Edits to a nanobody directed at a glycogen-binding domain protein

The target is an AMP-activated protein kinase glycogen-binding domain-containing protein from Verrucomicrobiota.

Target sequence, which may be a single domain of the protein: MKWNRLRRKNMKTKGEKVYTSFELKAPSAEEVMVCGDFTEWESKARRLRRLKSGLWKATLKLPRGDHQYRFKVDGMWLNDPSCSGQIDNGLGGLNSIVTVE

Starting nanobody, numbered sequentially along the chain: QVQLQESGGGLVQAGGSLRLSCAKSGRDFLPYSMGWFRQAPGKEREFVAAINLLDLSTNYADSVKGRFTILRDKGMNTAYLQMNSLEPEDTAVYYCAARLNNEKFEEKPDFWGQGTQVTVSS

Backbone model:
Amino acid sequence: MKWNRLRRKNMKTKGEKVYTSFELKAPSAEEVMVCGDFTEWESKARRLRRLKSGLWKATLKLPRGDHQYRFKVDGMWLNDPSCSGQIDNGLGGLNSIVTVE
Amino acid sequence: QVQLQESGGGLVQAGGSLRLSCAKSGRDFLPYSMGWFRQAPGKEREFVAAINLLDLSTNYADSVKGRFTILRDKGMNTAYLQMNSLEPEDTAVYYCAARLNNEKFEEKPDFWGQGTQVTVSS
């Protein structure tokens, strides 16, 4: 993973934490979680809250920089469909990328 | 890797009905949308129908509106295409497809099935 190694070397920013919103429109879902490097993936996955509109939402305080994540919808993985940044996860799928600035 | 497997194709008389199924496999994968294309002999592959797995919104090609209905199971593992009032012009190989992001399904699906033949006789 040559890209990931280069990004690690180039990211010497402070570990400042910034509120970051995760949202998914999934009115038919019964449960939505966000899993990422910041949740130790599945270990500390964060449950999103469903709003009346069918929008699921959570806000997490993340260090500045790039973070990889996926949603888990009713037990199944989903890349963030609105996210333009994606990276191969080495397992036959993709991870979404959020940049916290 | 996501694999898509179509079933339910076959021979049917004009005016009849047929139901196609597309089962996805791949434990770590849910596409944003699933749908169907078809390709008749000597023609380019064309969009038929798509469904958004998260909100159930649907889109149909004009040539099939009112006759075809796309559905998905609650577990989001299978998409179905109910084809009613079939015409000989519906004869084609039907391909299941899936798309990972929220861009238009019909423009560039990310995964394709192997196809199933549907033949409508007069």

All structures and rankings described here are computed predictions, and none comes from an experiment.

The first mutant changes N to E at position 102 in the binder's CDR3, where asparagine rests against target P81 and shares a backbone hydrogen bond with it. This design ranks higher, and the edit is carried forward. Glutamate preserves those contacts and also reaches target S82, so the benefit probably comes from a longer side chain covering more of this target loop.

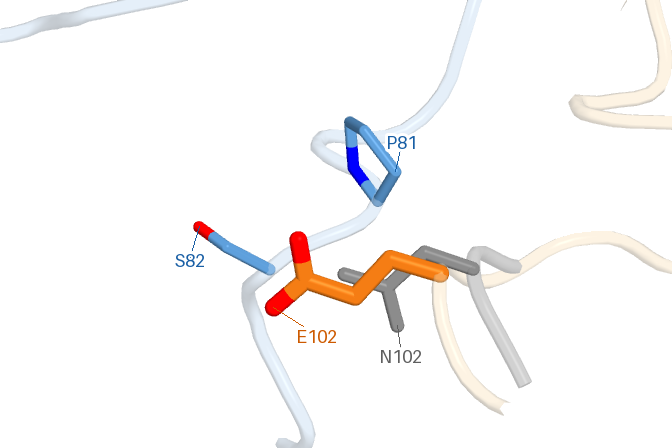
N to E at position 102 beside target P81 and S82, with the old side chain in gray, the new one in orange and target residues in blue. The close-ups each come from a single predicted structure, whose polar contacts are dashed; only those that persist from model to model count as bonds in the text.

The next mutant changes R to T at position 99, a CDR3 residue with no stable contact to the target. It ranks lower than the best design so far and is set aside. Threonine makes no stable contact either, but binder L54 loses its backbone hydrogen bond with target S28. The arginine may help position the binding loops indirectly.

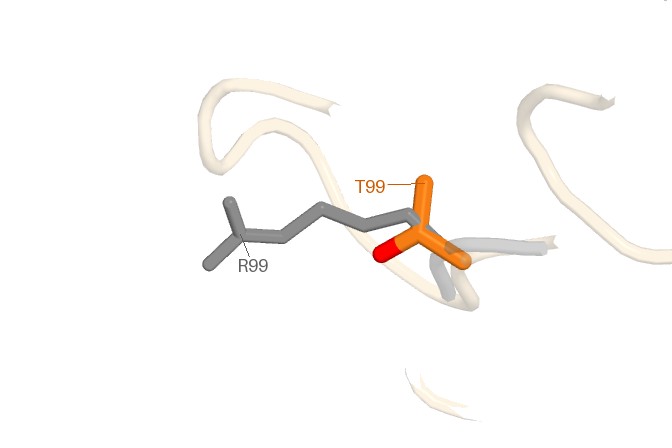
R to T at position 99, with no target residue near enough to be drawn.

In CDR1, binder Y32 lies against target P81. Changing Y to W at position 32 gives a mutant that ranks far lower. Tryptophan keeps P81 and spreads onto target L24 and L78, the very residues that binder L54 now ceases to touch. The larger ring appears to take over space used by the leucine, gaining contacts at its neighbor's expense.

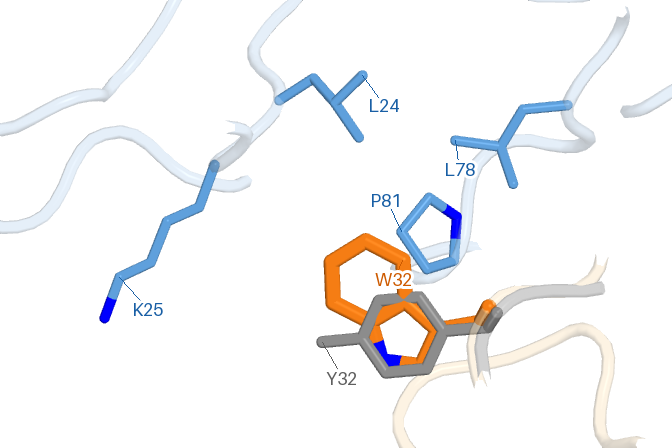
Y to W at position 32, with target L24, K25, L78 and P81.

The following edit is L to F at position 54 in CDR2, where leucine sits against target L24, A26 and L78 and hydrogen bonds through its backbone to target S28. The result ranks lower. Phenylalanine touches target A26, V73 and L78, and binder R27 picks up target G92, but the L24 contact and the bonding to S28 disappear. The ring suits a hydrophobic patch chemically, yet its bulk may push the backbone out of position.

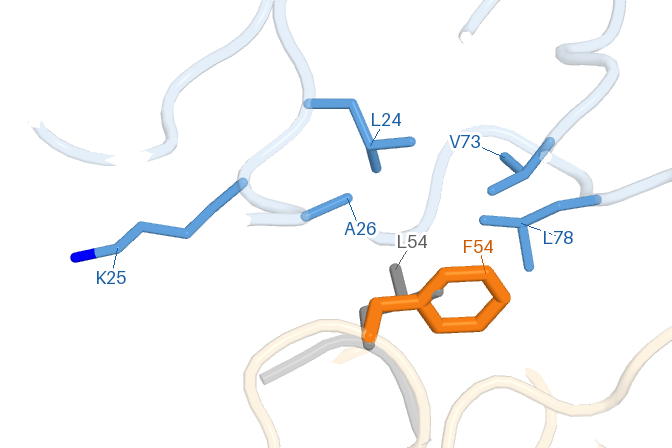
L to F at position 54, among target L24, K25, A26, V73 and L78.

A double mutant combines F to S at position 29 in CDR1 with E to G at position 103 in CDR3. The phenylalanine leans on target W77 and N79, while the glutamate has no lasting target contact. The pair ranks higher, and both edits join E102 in the best design so far. Serine hydrogen bonds to target R70 and N79 and fits against W77 and L78, whereas G103 remains unengaged. Binder L56 gains contact with target S28, although backbone hydrogen bonding is lost between binder D28 and target W77 and reduced between binder L54 and target S28. A small hydroxyl satisfying polar partners is a plausible explanation, but the effects of the edits cannot be separated.

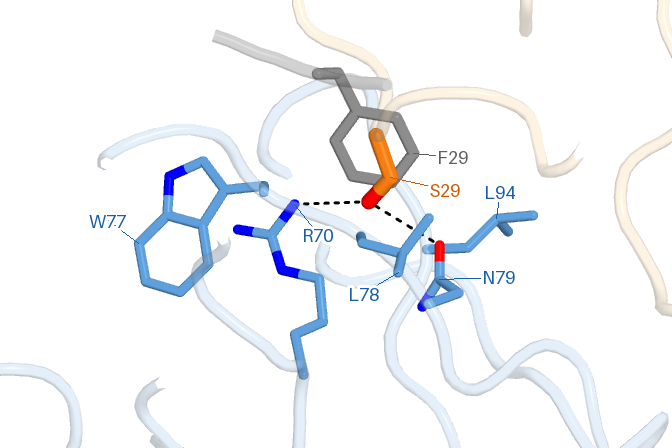
F to S at position 29, with target R70, W77, L78, N79 and L94.

Next come P to R at position 31 in CDR1 and L to Q at position 100 in CDR3. The proline only grazes target L78, as the leucine does target P81. Together the edits rank far lower. Arginine still only grazes L78, and glutamine brushes N79, P81 and Q86. Binder L30 gains contact with target L78, while binder S29 comes away from target W77. Losing a rigid proline or a hydrophobic leucine may unsettle the loops, though neither edit can be singled out.

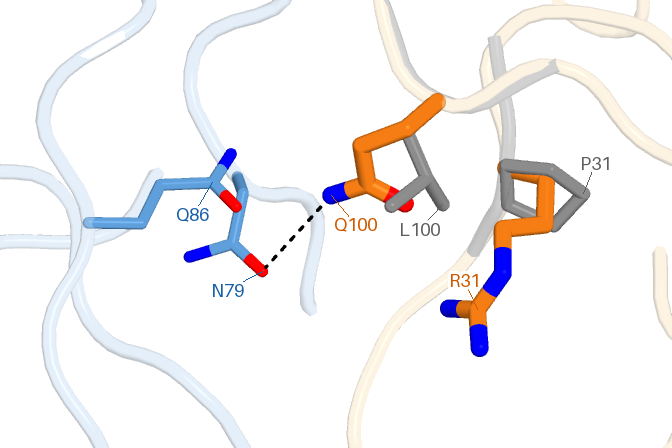
P to R at position 31 and L to Q at position 100, with target N79 and Q86.

Another mutant changes N to G at position 101 and E to D at position 102. In CDR3, N101 hydrogen bonds to the backbone of target P81 and C83, while E102 bonds to the P81 backbone and touches P81 and S82. This combination ranks lower. Glycine loses the asparagine's hydrogen bonds and scarcely meets P81, and aspartate holds P81 but not S82. Either shortening could account for the decline, as could the flexibility of glycine.

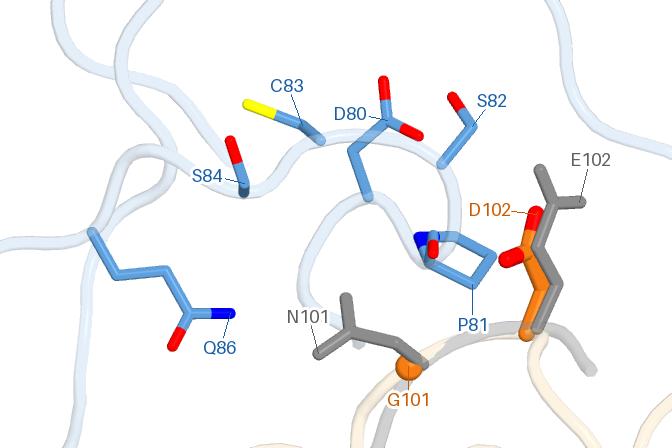
N to G at position 101 and E to D at position 102, with target D80, P81, S82, C83, S84 and Q86.

Binder S29 hydrogen bonds to target R70 and N79 and touches W77 and L78. With S to E at position 29, the design ranks lower. Glutamate forms a salt bridge with R70 and stays against W77, but gives up N79 and L78. A complementary charge apparently does not make up for the close fit of serine.

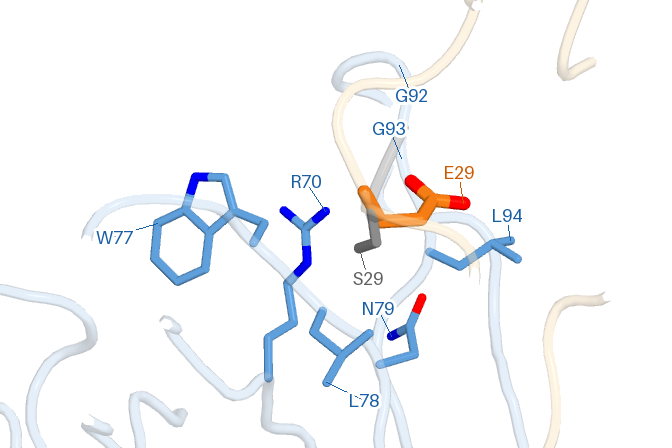
S to E at position 29, with target R70, W77, L78, N79, G92, G93 and L94.

The adjacent CDR1 edit is L to I at position 30. In the best design so far, this leucine touches target M76 and shares a backbone hydrogen bond with W77, both in a target strand. The mutant ranks higher and becomes the basis for further edits. Isoleucine retains these contacts and adds target L78, while binder D28 gains a backbone hydrogen bond with target G92. Side chains branched at the beta carbon favor an extended backbone, which may help CDR1 settle along the strand.

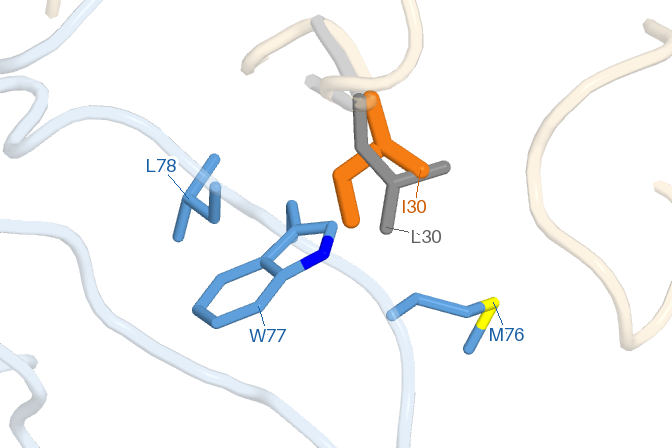
L to I at position 30, beside target M76, W77 and L78.

The edit R to T at position 99 now recurs in the design carrying I30, where the arginine still lacks a stable target contact. Once again the mutant ranks lower. Threonine gains no lasting partner, and the backbone bond between binder L54 and target S28 is again lost. The repetition supports an indirect role for R99, although the contacts do not reveal the mechanism.

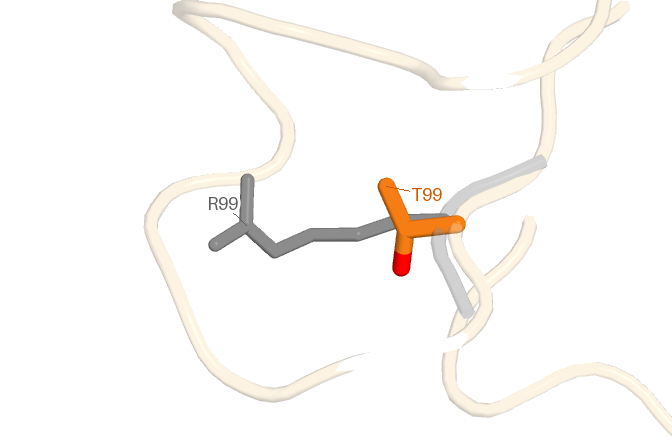
R to T at position 99, with no target residue within drawing distance.

The next mutant changes D to N at position 28 in CDR1. Aspartate forms a salt bridge with target R70, rests on W77 and shares a backbone hydrogen bond with G92. The asparagine version ranks lower. A backbone bond with W77 replaces those contacts, and binder R27 leaves target L94. Because the side chains are similar in size, the negative charge is probably what holds this stretch in place.

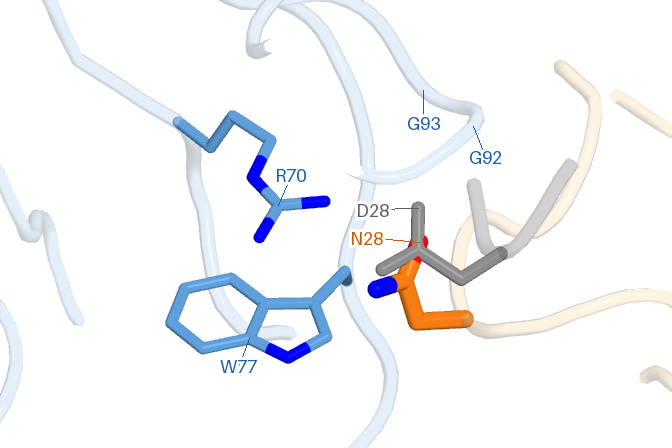
D to N at position 28, with target R70, W77, G92 and G93.

D to Q at position 28 is then paired with L to I at position 54. The aspartate engages target R70, W77 and G92, while the leucine touches target A26 and L78 and bonds to the backbone of target S28. This mutant ranks far lower. Glutamine bonds to the G92 backbone and lies against G92 and G93, without a salt bridge, and isoleucine keeps A26 and L78 but loses the S28 bond. Binder S29 gains target L78, but binder R27 and I30 lose target L94 and M76, respectively. Either edit could be responsible.

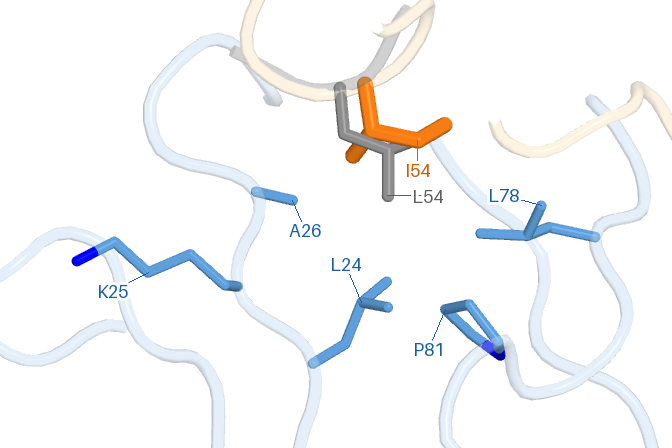
L to I at position 54 in the double mutant, with target L24, K25, A26, L78 and P81.

Made alone, L to I at position 54 replaces the same leucine, with its contacts to target A26, L78 and S28. It too ranks far lower, so this edit is sufficient for a large drop. Isoleucine still touches A26 and L78, but the S28 bond is gone, binder I30 loses target M76, and binder N101 no longer bonds to target P81. Branching near the backbone seems to fit poorly here and to shift the other loops.

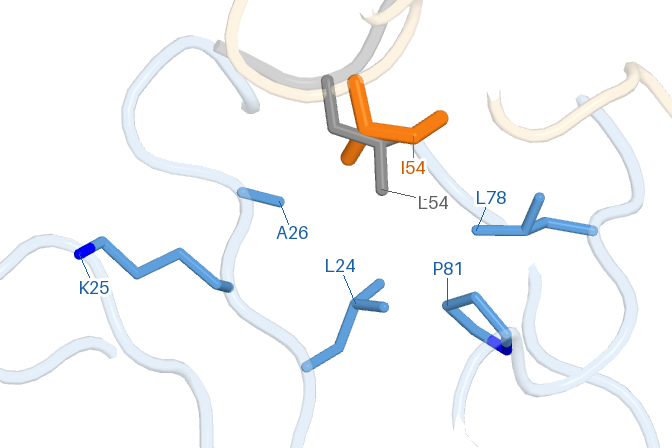
L to I at position 54 alone, with target L24, K25, A26, L78 and P81.

Back in CDR1, S to K at position 29 replaces the serine that bonds to target R70 and N79 and touches W77. The design ranks far lower. Lysine only skims target M76, W77, N79, G93 and L94. Binder D28 trades its R70 salt bridge and G92 bond for a backbone bond with W77, and binder R27 loses target L94. A long, positive side chain near target R70 probably brings both crowding and repulsion.

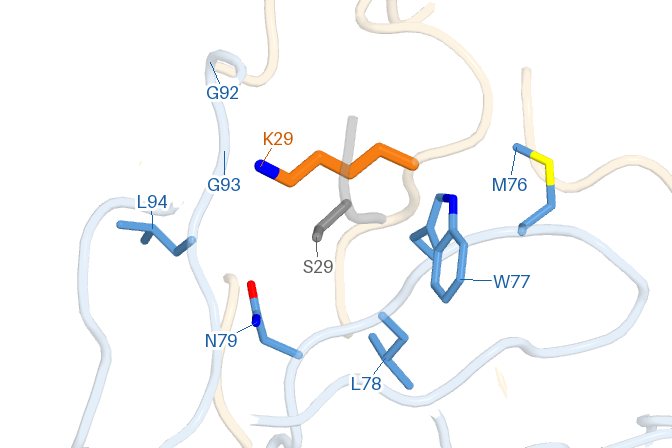
S to K at position 29, with target M76, W77, L78, N79, G92, G93 and L94.

The same serine, with its links to target R70, N79 and W77, is replaced by the edit S to M at position 29. This mutant ranks lower. Methionine lies against target R70, L78, N79 and L94 without hydrogen bonding to them. Binder R27 gains target G92, and binder D28 loses target W77. As with glutamate and lysine, a longer side chain seems unable to reproduce the polar fit of serine.

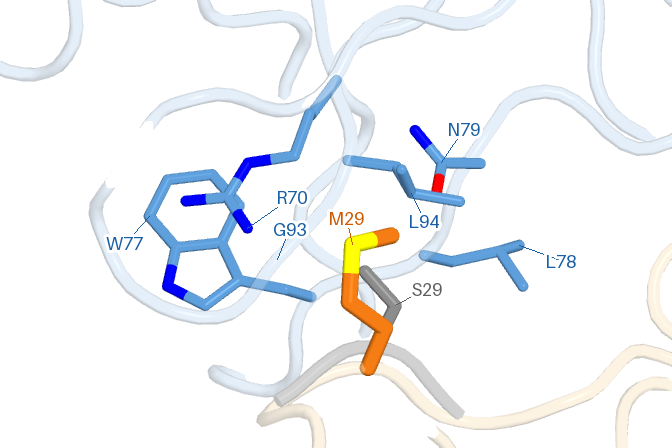
S to M at position 29, with target R70, W77, L78, N79, G93 and L94.

In CDR2, L to A at position 54 shortens the residue that touches target A26 and L78 and bonds to the backbone of target S28. The mutant ranks far lower. Alanine makes only glancing contact with target K25, A26, S28 and L78, and the backbone bond is lost. A methyl group is probably too small to fill the hydrophobic patch and steady the loop.

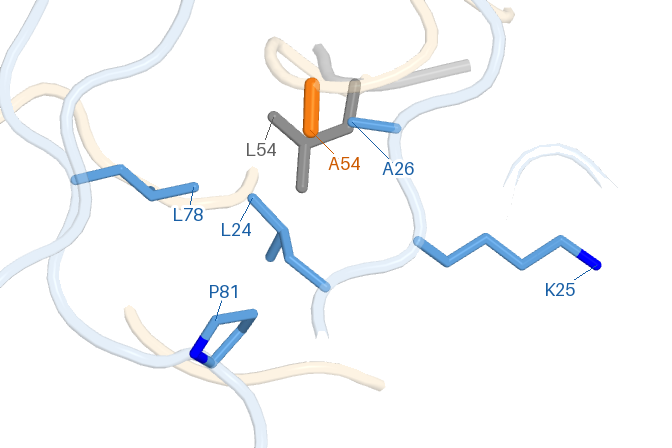
L to A at position 54, with target L24, K25, A26, L78 and P81.

The best design overall carries F to S at position 29, L to I at position 30, N to E at position 102 and E to G at position 103. It ranks far higher than the starting nanobody, and its interface is predicted with confidence.

Final sequence: QVQLQESGGGLVQAGGSLRLSCAKSGRDSIPYSMGWFRQAPGKEREFVAAINLLDLSTNYADSVKGRFTILRDKGMNTAYLQMNSLEPEDTAVYYCAARLNEGKFEEKPDFWGQGTQVTVSS

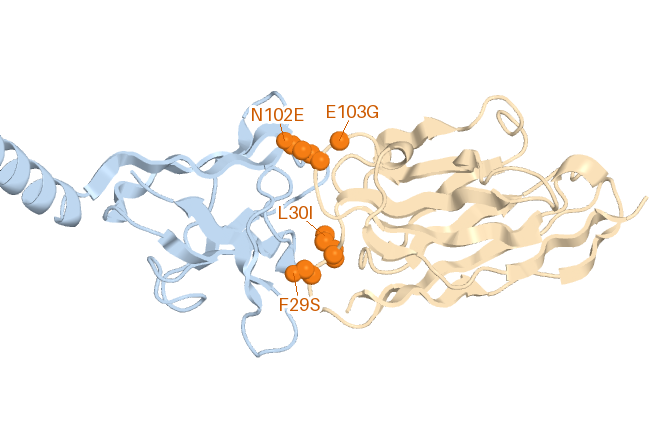
The whole final complex, with the target in pale blue, the binder in pale orange and side chains that differ from the start as orange spheres.

Against this target, the predictions favor a CDR1 that follows the target strand from M76 to L78 while satisfying nearby R70 and N79. That means a negatively charged aspartate at binder position 28, a small hydrogen-bonding serine at 29 and a hydrophobic, beta-branched isoleucine at 30. In CDR2 they favor leucine at 54, the only residue tried there that both covers target A26 and L78 and keeps the backbone bond to target S28. In CDR3 they favor N101, bonded to the backbone of target P81 and C83, together with a glutamate at 102 long enough to reach S82. Binder R27, Y32 and D55 add contacts with target L94, P81 and P27, respectively, and the binder's framework M76 meets the target's own M76.

The predictions disfavor removing the charge at position 28, placing long side chains, especially lysine, at 29, enlarging Y32 to tryptophan, and changing the size or branching of L54. They also argue for keeping R99 and, less certainly, P31 and L100, although these hardly meet the target. Added contact is generally not favored when it displaces a neighboring residue or costs the polar bonds at positions 28, 29 and 54 without replacing them.